The chemical problem at this site on GrlR, a type III secretion negative regulator from Maricaulaceae, is to cover a hydrophobic patch built largely from loops while satisfying the exposed backbone and charged side chains around it. The binder is an 83-residue minibinder that approaches with its own strands and loops.

Target sequence: MNNGLYIASFRTPLDDAKGVIMIQDQKVMGGDSGMYYVGSVSGPDNDLQVKMVVTNHDPSRLSVFGEFDKFALTLTGKREGDSYVFQGRADAAPSMRFEAVLEKAAD

Starting binder: SVTVKTRRPFVEAEVVFVDQDDLENPFDTLSGGIVKTPETTEVIVELDTSKLIKGHTYALGAYYYNKDGERYPKVLNILLDVN

Modelled complex:
Amino acid sequence: MNNGLYIASFRTPLDDAKGVIMIQDQKVMGGDSGMYYVGSVSGPDNDLQVKMVVTNHDPSRLSVFGEFDKFALTLTGKREGDSYVFQGRADAAPSMRFEAVLEKAAD
Amino acid sequence: SVTVKTRRPFVEAEVVFVDQDDLENPFDTLSGGIVKTPETTEVIVELDTSKLIKGHTYALGAYYYNKDGERYPKVLNILLDVN
């Protein structure tokens, strides 16, 4: 996965949000107004694996999963055109689909 | 029925179904029931399962609304198999 700054669009069936993510040498770091995320990405562009930990930094805000303060995401993904698409589940909310689309904003 | 219990107080709760077998519209929701209540953190919602597809599995979620009209999501972590 190429290094750079990405705009991430996330959703579950219940809610959606956007954040900003930096990819640097397989490290994933980012945030939005309520949450920050740290993790790693591995694998080729047609079989990407992401492990992320999401932590609430604003008690007035909720995640797209609701009232969880900290949780892990396990995602698989691939490059689709100029975007990267990921899907998976949060450990705190395993019954709900999670999807993220990352679009590069800067190098 | 299902219990909606939250950290934040609400005056309305809605339970929704998410069809796990609908690959064409995987993010769609179907309302299963709504309760209006005096301000509380816990309520029981009776579910209408009449529109669910036999043989499908549904995940349950909720929305709850505070007195100021703000809506919050909650994943209930419940799966319902329709027989």

All structures and binding effects here are predictions, and none is measured. The target's patch includes Pro13, Leu14, Phe65, Ala93 and Met96, bordered by acidic Glu67 and Asp69 and basic Arg97. Each step makes replacements in the template, meaning the best binder so far.

## Step 1: T6Y/Q20S

Both positions lie in binder loops: Thr6 grazes target Glu67, and Gln20 hydrogen-bonds through its backbone to target Arg97. The pair is predicted to be strongly deleterious. No reliable pose emerges, so contacts cannot explain the loss or assign it to either replacement.

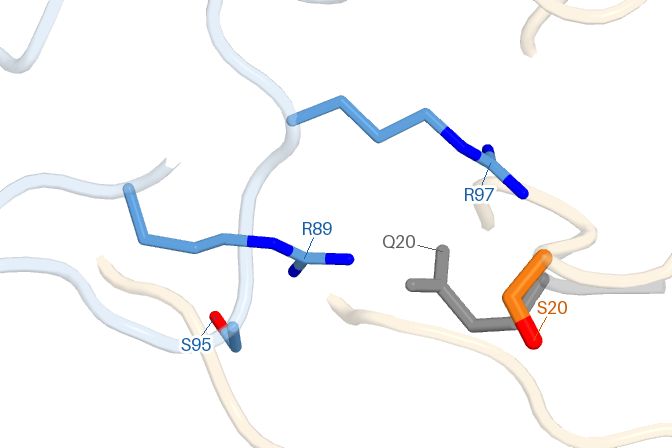
Q20S, laid onto the earlier design's pose, with the old side chain gray, the new one orange, and target Arg89, Ser95 and Arg97 blue. In every panel, a dashed line is a polar contact in that particular model; the discussion ignores those that don't recur across predictions.

## Step 2: R8T/Y72F

Binder loop residue Arg8 hydrogen-bonds to the backbone of target Pro59 and rests against Ser60 and Leu62. Binder Tyr72, in strand 6, touches the same leucine. The predicted effect is neutral, and the template stays. Phe72 keeps its packing while Thr8 only brushes target Glu67, suggesting that neither the hydroxyl nor the arginine's contacts are essential here.

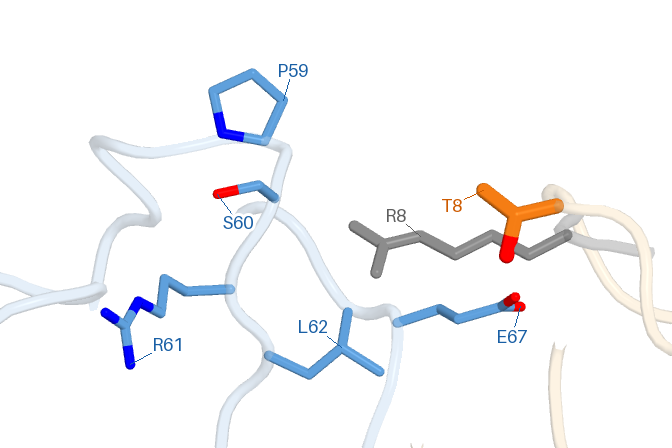
R8T with target Pro59, Ser60, Leu62 and Glu67.

## Step 3: R8M/V75L

Binder Arg8, beside the target's Pro59 loop, now changes together with Val75, which sits in strand 6 against target Phe65, Ala93 and Met96. This is predicted to impair binding. Met8 makes only glancing contact, whereas Leu75 additionally reaches target Leu14 and Phe68. Hydrogen bonds to target Ala92 and Arg97 are lost elsewhere. The larger leucine may displace its neighbours, though its effect is not isolated.

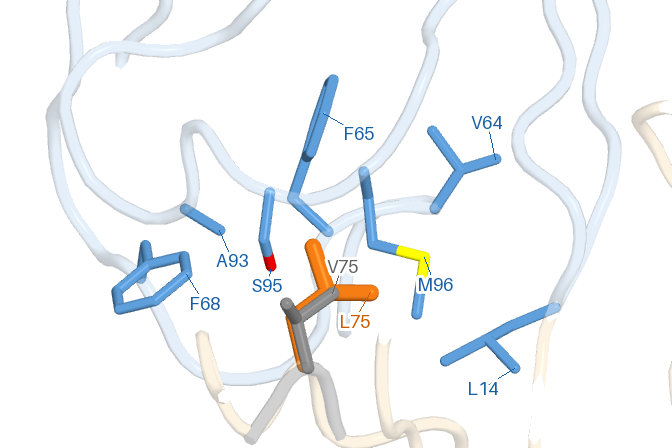
V75L with target Leu14, Phe65, Phe68, Ala93 and Met96.

## Step 4: Q20E/T29V

In the binder's loops, Gln20 makes its backbone bond to target Arg97 and Thr29 leans on target Pro13. Replacing both is predicted to be neutral, and neither is kept. Val29 preserves the packing, and Glu20 adds salt bridges to target Arg89 and Arg97. These may do little more than repay the cost of desolvating the charges.

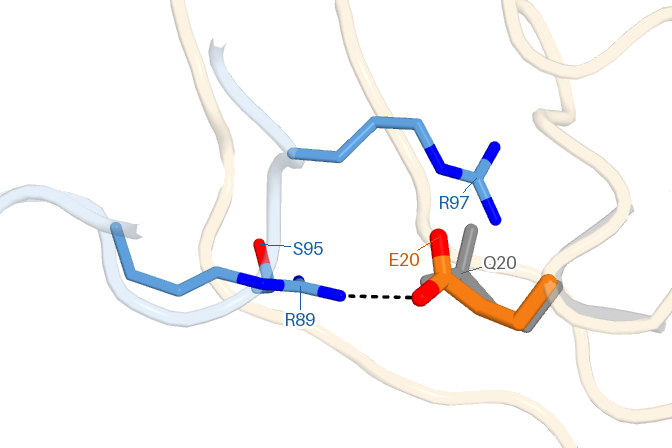
Q20E with target Arg89, Ser95 and Arg97.

## Step 5: R8I

Binder Arg8, which contacts target Pro59, Ser60 and Leu62, is replaced alone. Predicted binding is essentially unchanged, so arginine stays. Ile8 loses the hydrogen bond but still lies against the leucine, implying that a nonpolar contact suffices in this template.

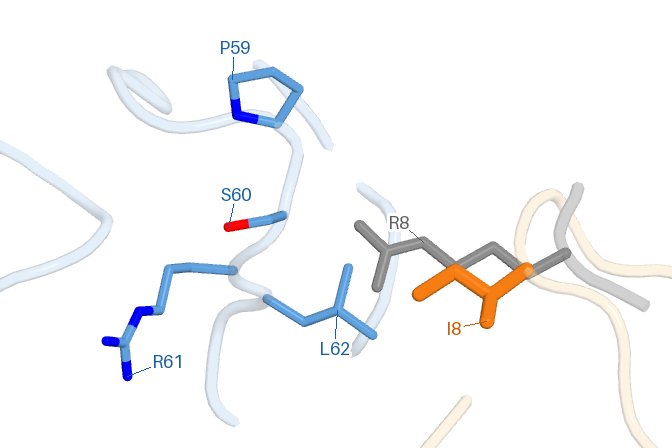
R8I with target Pro59, Ser60, Arg61 and Leu62.

## Step 6: R71D/V75F

On binder strand 6, Arg71 skims target Leu14, and Val75 nestles among target Phe65, Ala93 and Met96. The combination is predicted to impair binding severely, and no dependable complex results. A phenyl ring may be too large for the valine's space, but the charge reversal could also contribute.

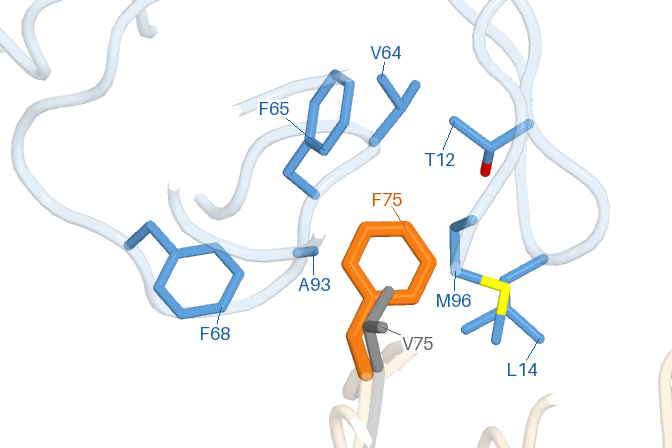
V75F with target Leu14, Phe65, Phe68, Ala93 and Met96.

## Step 7: R8W/G61Y

Aromatic residues replace binder Arg8, which lies along target Ser60 and Leu62, and Gly61, in strand 5 just within reach of target Leu14 and Met96. The prediction is strongly deleterious. The binder cannot be placed with confidence. Crowding at the former glycine is plausible, although the tryptophan cannot be cleared of blame.

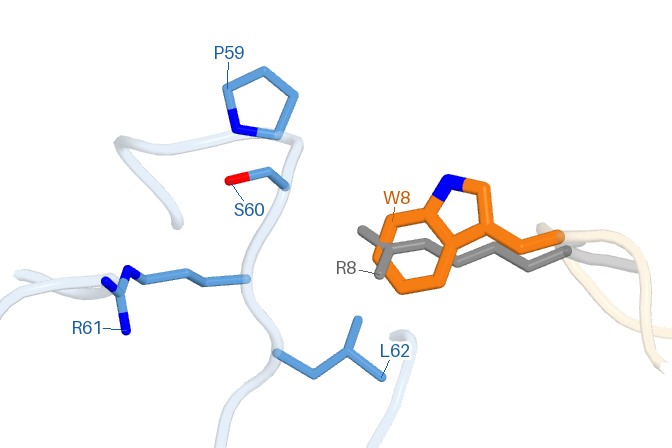
R8W with target Pro59, Ser60, Arg61 and Leu62.

## Step 8: A59M

Ala59, in binder strand 5, meets target Ser95 and Met96. Lengthening it is predicted to be deleterious. Met59 keeps both partners, and new contacts to target Ser95 appear elsewhere, but binder Val18 loses Met96 and binder Arg8 loses Leu62 on the target. The extra bulk probably shifts how the binder sits.

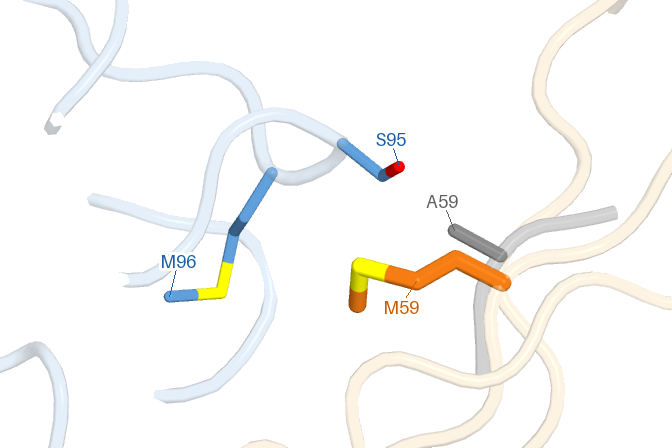
A59M with target Ser95 and Met96.

## Step 9: A62R

Binder Ala62, also in strand 5, has only marginal contact with target Leu14. Arginine here is predicted to impair binding greatly. There is no trustworthy pose to inspect, but a long charged residue in this strand might disturb the binder's own fold.

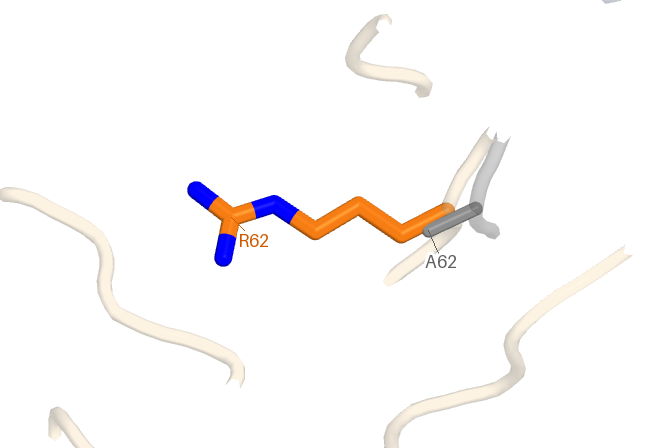
A62R, with no target residue close enough to be drawn.

## Step 10: V18A/V75A

Two binder valines are shortened: Val18, in strand 2 against target Pro13 and Met96, and Val75, against target Phe65, Ala93 and Met96. Together the replacements are predicted to be deleterious. Ala18 retains only the proline, while Ala75 trades its packing for a main-chain hydrogen bond with target Phe65. Binder Ala59 also leaves Met96, so uncovering this target methionine may outweigh the new bond.

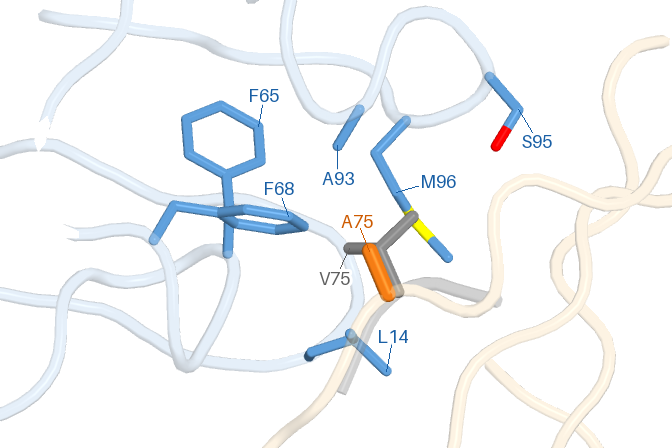
V75A with target Phe65, Ala93 and Met96.

## Step 11: Y64E

From strand 5, binder Tyr64 hydrogen-bonds to target Glu67. Glutamate in its place is predicted to impair binding. It puts a negative charge close to that target carboxylate, probably exchanging a favourable bond for repulsion.

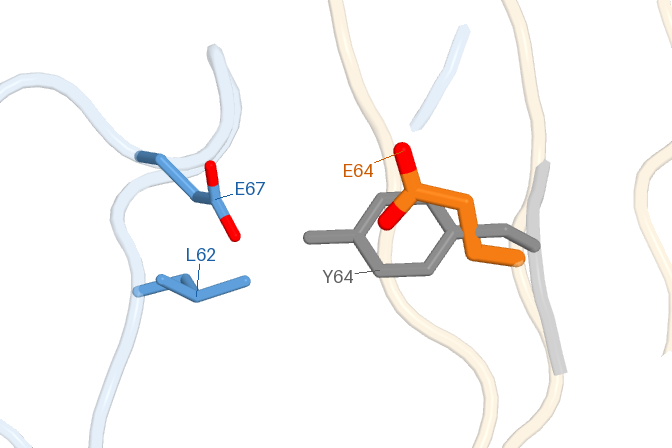
Y64E with target Leu62 and Glu67.

## Step 12: Y63W

Binder Tyr63, in strand 5, lies against target Leu14 and hydrogen-bonds to its backbone. Tryptophan is predicted to be beneficial, and this variant becomes the template. Trp63 keeps both interactions. Its indole can donate a hydrogen bond while offering a broader nonpolar face, which may cover the leucine better, although no new partner accounts for the gain.

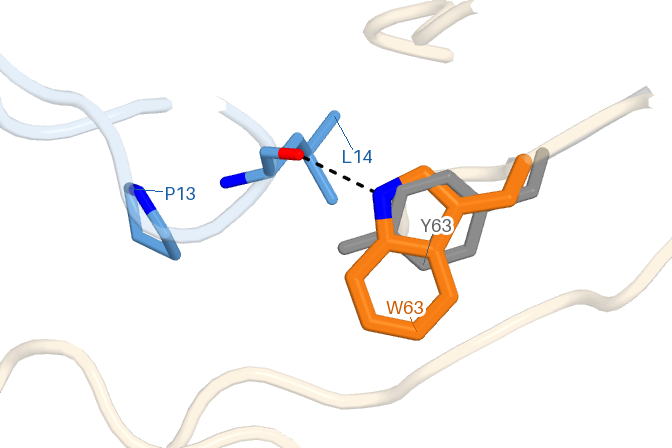
Y63W with target Pro13 and Leu14.

## Step 13: G61V

Binder Gly61, which scarcely reaches target Leu14 and Met96, now changes alone. A large loss of binding is predicted, with no well-defined pose. Valine may intrude where the surfaces approach closely, or strain the binder's strand. Either reading also fits the earlier variant with tyrosine here.

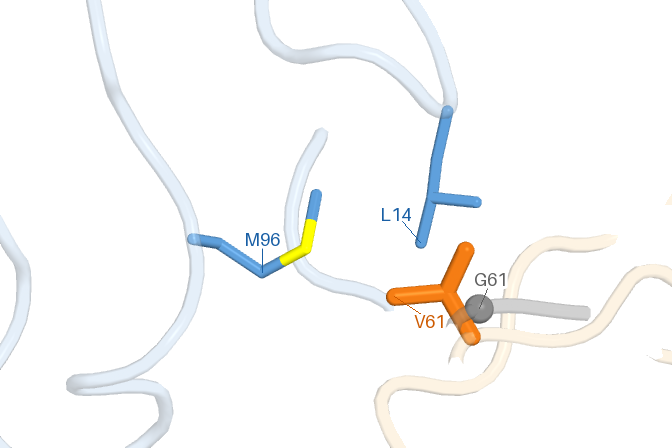
G61V with target Leu14 and Met96.

## Step 14: Y72K/V75A

In binder strand 6, Tyr72 rests on target Leu62 and Val75 on target Phe65, Ala93 and Met96. This pair is predicted to improve binding, and both replacements join Trp63 in the template. Lys72 still packs against the leucine, and Ala75 again bonds backbone to backbone with target Phe65. Binder Arg8 leaves target Ser60 and gains a salt bridge and backbone hydrogen bond to target Glu67, while binder Leu79 reaches target Ser95.

A smaller side chain probably lets the main chains approach. Yet the same bond accompanies a predicted loss in step 10, with a different partner replacement and template, so alanine alone cannot take the credit.

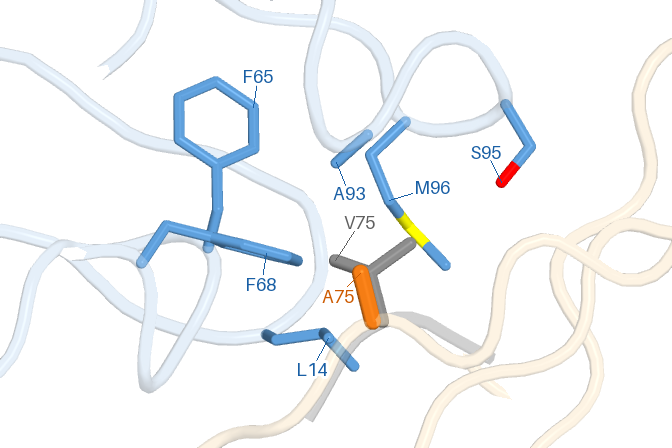
V75A with target Leu14, Phe65, Ala93 and Met96.

## Step 15: K74A

Binder Lys74, in strand 6, forms a salt bridge with target Glu67 in the starting design, but now only grazes it, along with target Leu14, Phe65 and Gly66. Trimming it is predicted to be beneficial, and Ala74 is carried forward. The alanine itself touches little. However, binder Arg8 gains a hydrogen bond to the backbone of target Arg61 and packs against Glu67, and binder Pro73 meets target Leu62. Removing an underused lysine may let these neighbours settle closer.

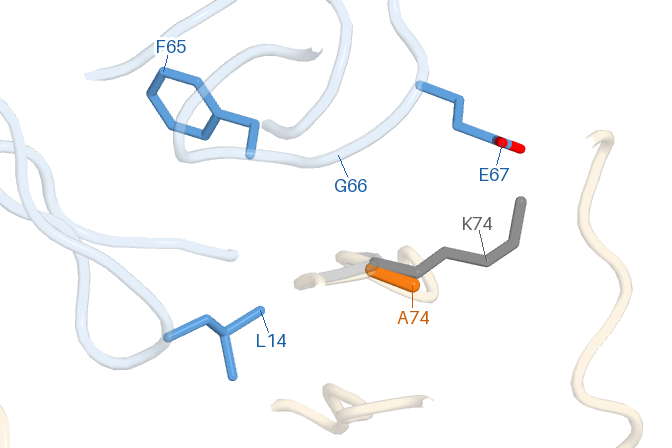
K74A with target Leu14, Phe65, Gly66 and Glu67.

## Step 16: T29K/Y64R

Binder Thr29 contacts target Pro13, and binder Tyr64 still hydrogen-bonds to target Glu67. Making both basic is predicted to be strongly deleterious. Lys29 keeps the proline contact and adds a bond to its backbone. Arg64 does not pair with the glutamate, and binder Arg8 loses its salt bridge there too. Disruption around target Glu67 is a likely cause, though the replacements are not separated.

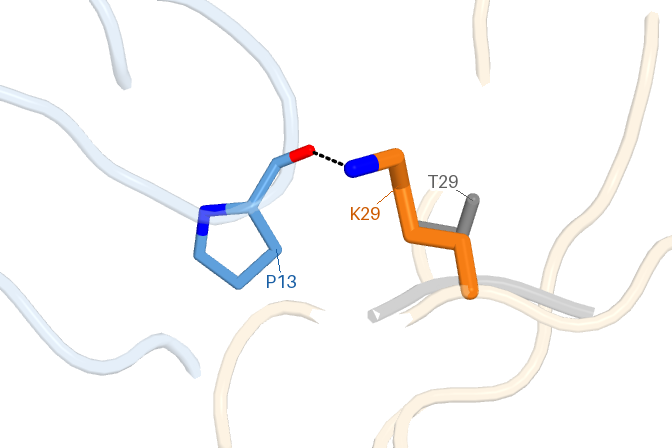
T29K with target Pro13.

## Step 17: R8V/P73M

Binder Arg8 now engages target Glu67 and the backbone of Pro59 and Arg61. Binder Pro73, in strand 6, fits against target Leu14, Asp15, Leu62 and Val64. Replacing both is predicted to impair binding sharply. Val8 keeps only a faint touch on the glutamate, Met73 loses target Val64, and binder Trp63 no longer packs against target Leu14. The arginine may matter more in this template, the proline's rigidity may support the fit, or both.

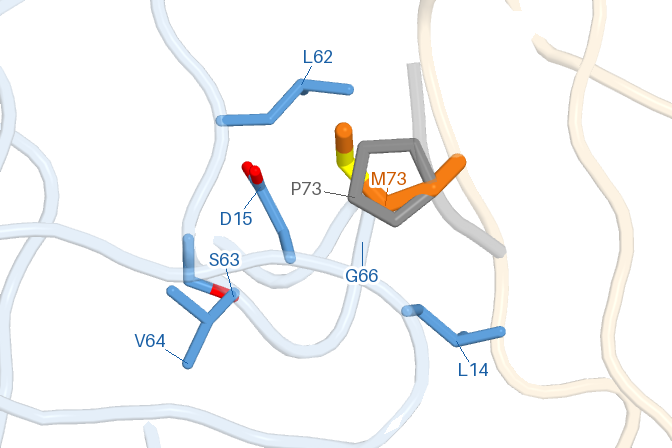
P73M with target Leu14, Asp15, Leu62 and Val64.

## What this target wants

The best design comes from step 15 and carries Y63W/Y72K/K74A/V75A. It is predicted to bind far better than the start, with a confidently modelled interface.

Final binder: SVTVKTRRPFVEAEVVFVDQDDLENPFDTLSGGIVKTPETTEVIVELDTSKLIKGHTYALGAWYYNKDGERKPAALNILLDVN

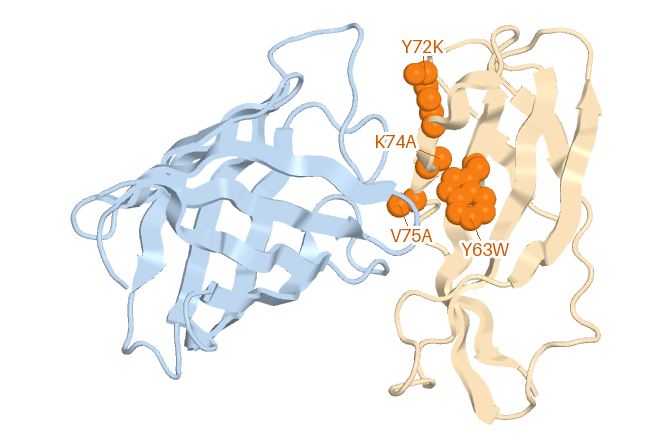
The final complex, with the target pale blue, the binder pale orange, and the side chains of Y63W/Y72K/K74A/V75A as orange spheres.

The predictions favor a close fit, with large side chains only in selected places. Binder position 63 suits an aromatic hydrogen-bond donor against target Leu14, with tryptophan preferred to tyrosine. Along strand 6, the favored combination is Lys72 against target Leu62, Pro73, and alanines at 74 and 75, the latter bonding through its backbone to target Phe65. Of the retained replacements, only Y63W and K74A show their predicted benefit in isolation.

At the target's acidic edge, the models favor donors and positive charges in specific positions: binder Arg7 pairs with Glu67 and Asp69, and binder Arg8 and Tyr64 converge on Glu67. Arg8 is replaceable in the starting design but may be less so once it joins this network. Elsewhere, binder Val18, Phe27 and Thr29 cover target Pro13, and the backbones of binder Gln20 and Pro26 hold target Arg97. Binder Arg7, Pro26 and Phe27 are never varied, so their roles rest on modelled contacts alone.

The predictions argue against enlarging binder Ala59, Gly61 or Ala62, against an acid at 64, and, less certainly because those replacements come in pairs, against arginine at 64 or anything larger than valine at 75. Added salt bridges from position 20 bring no predicted gain in the pair tried. A new contact appears worthwhile only when the surrounding interface keeps its fit.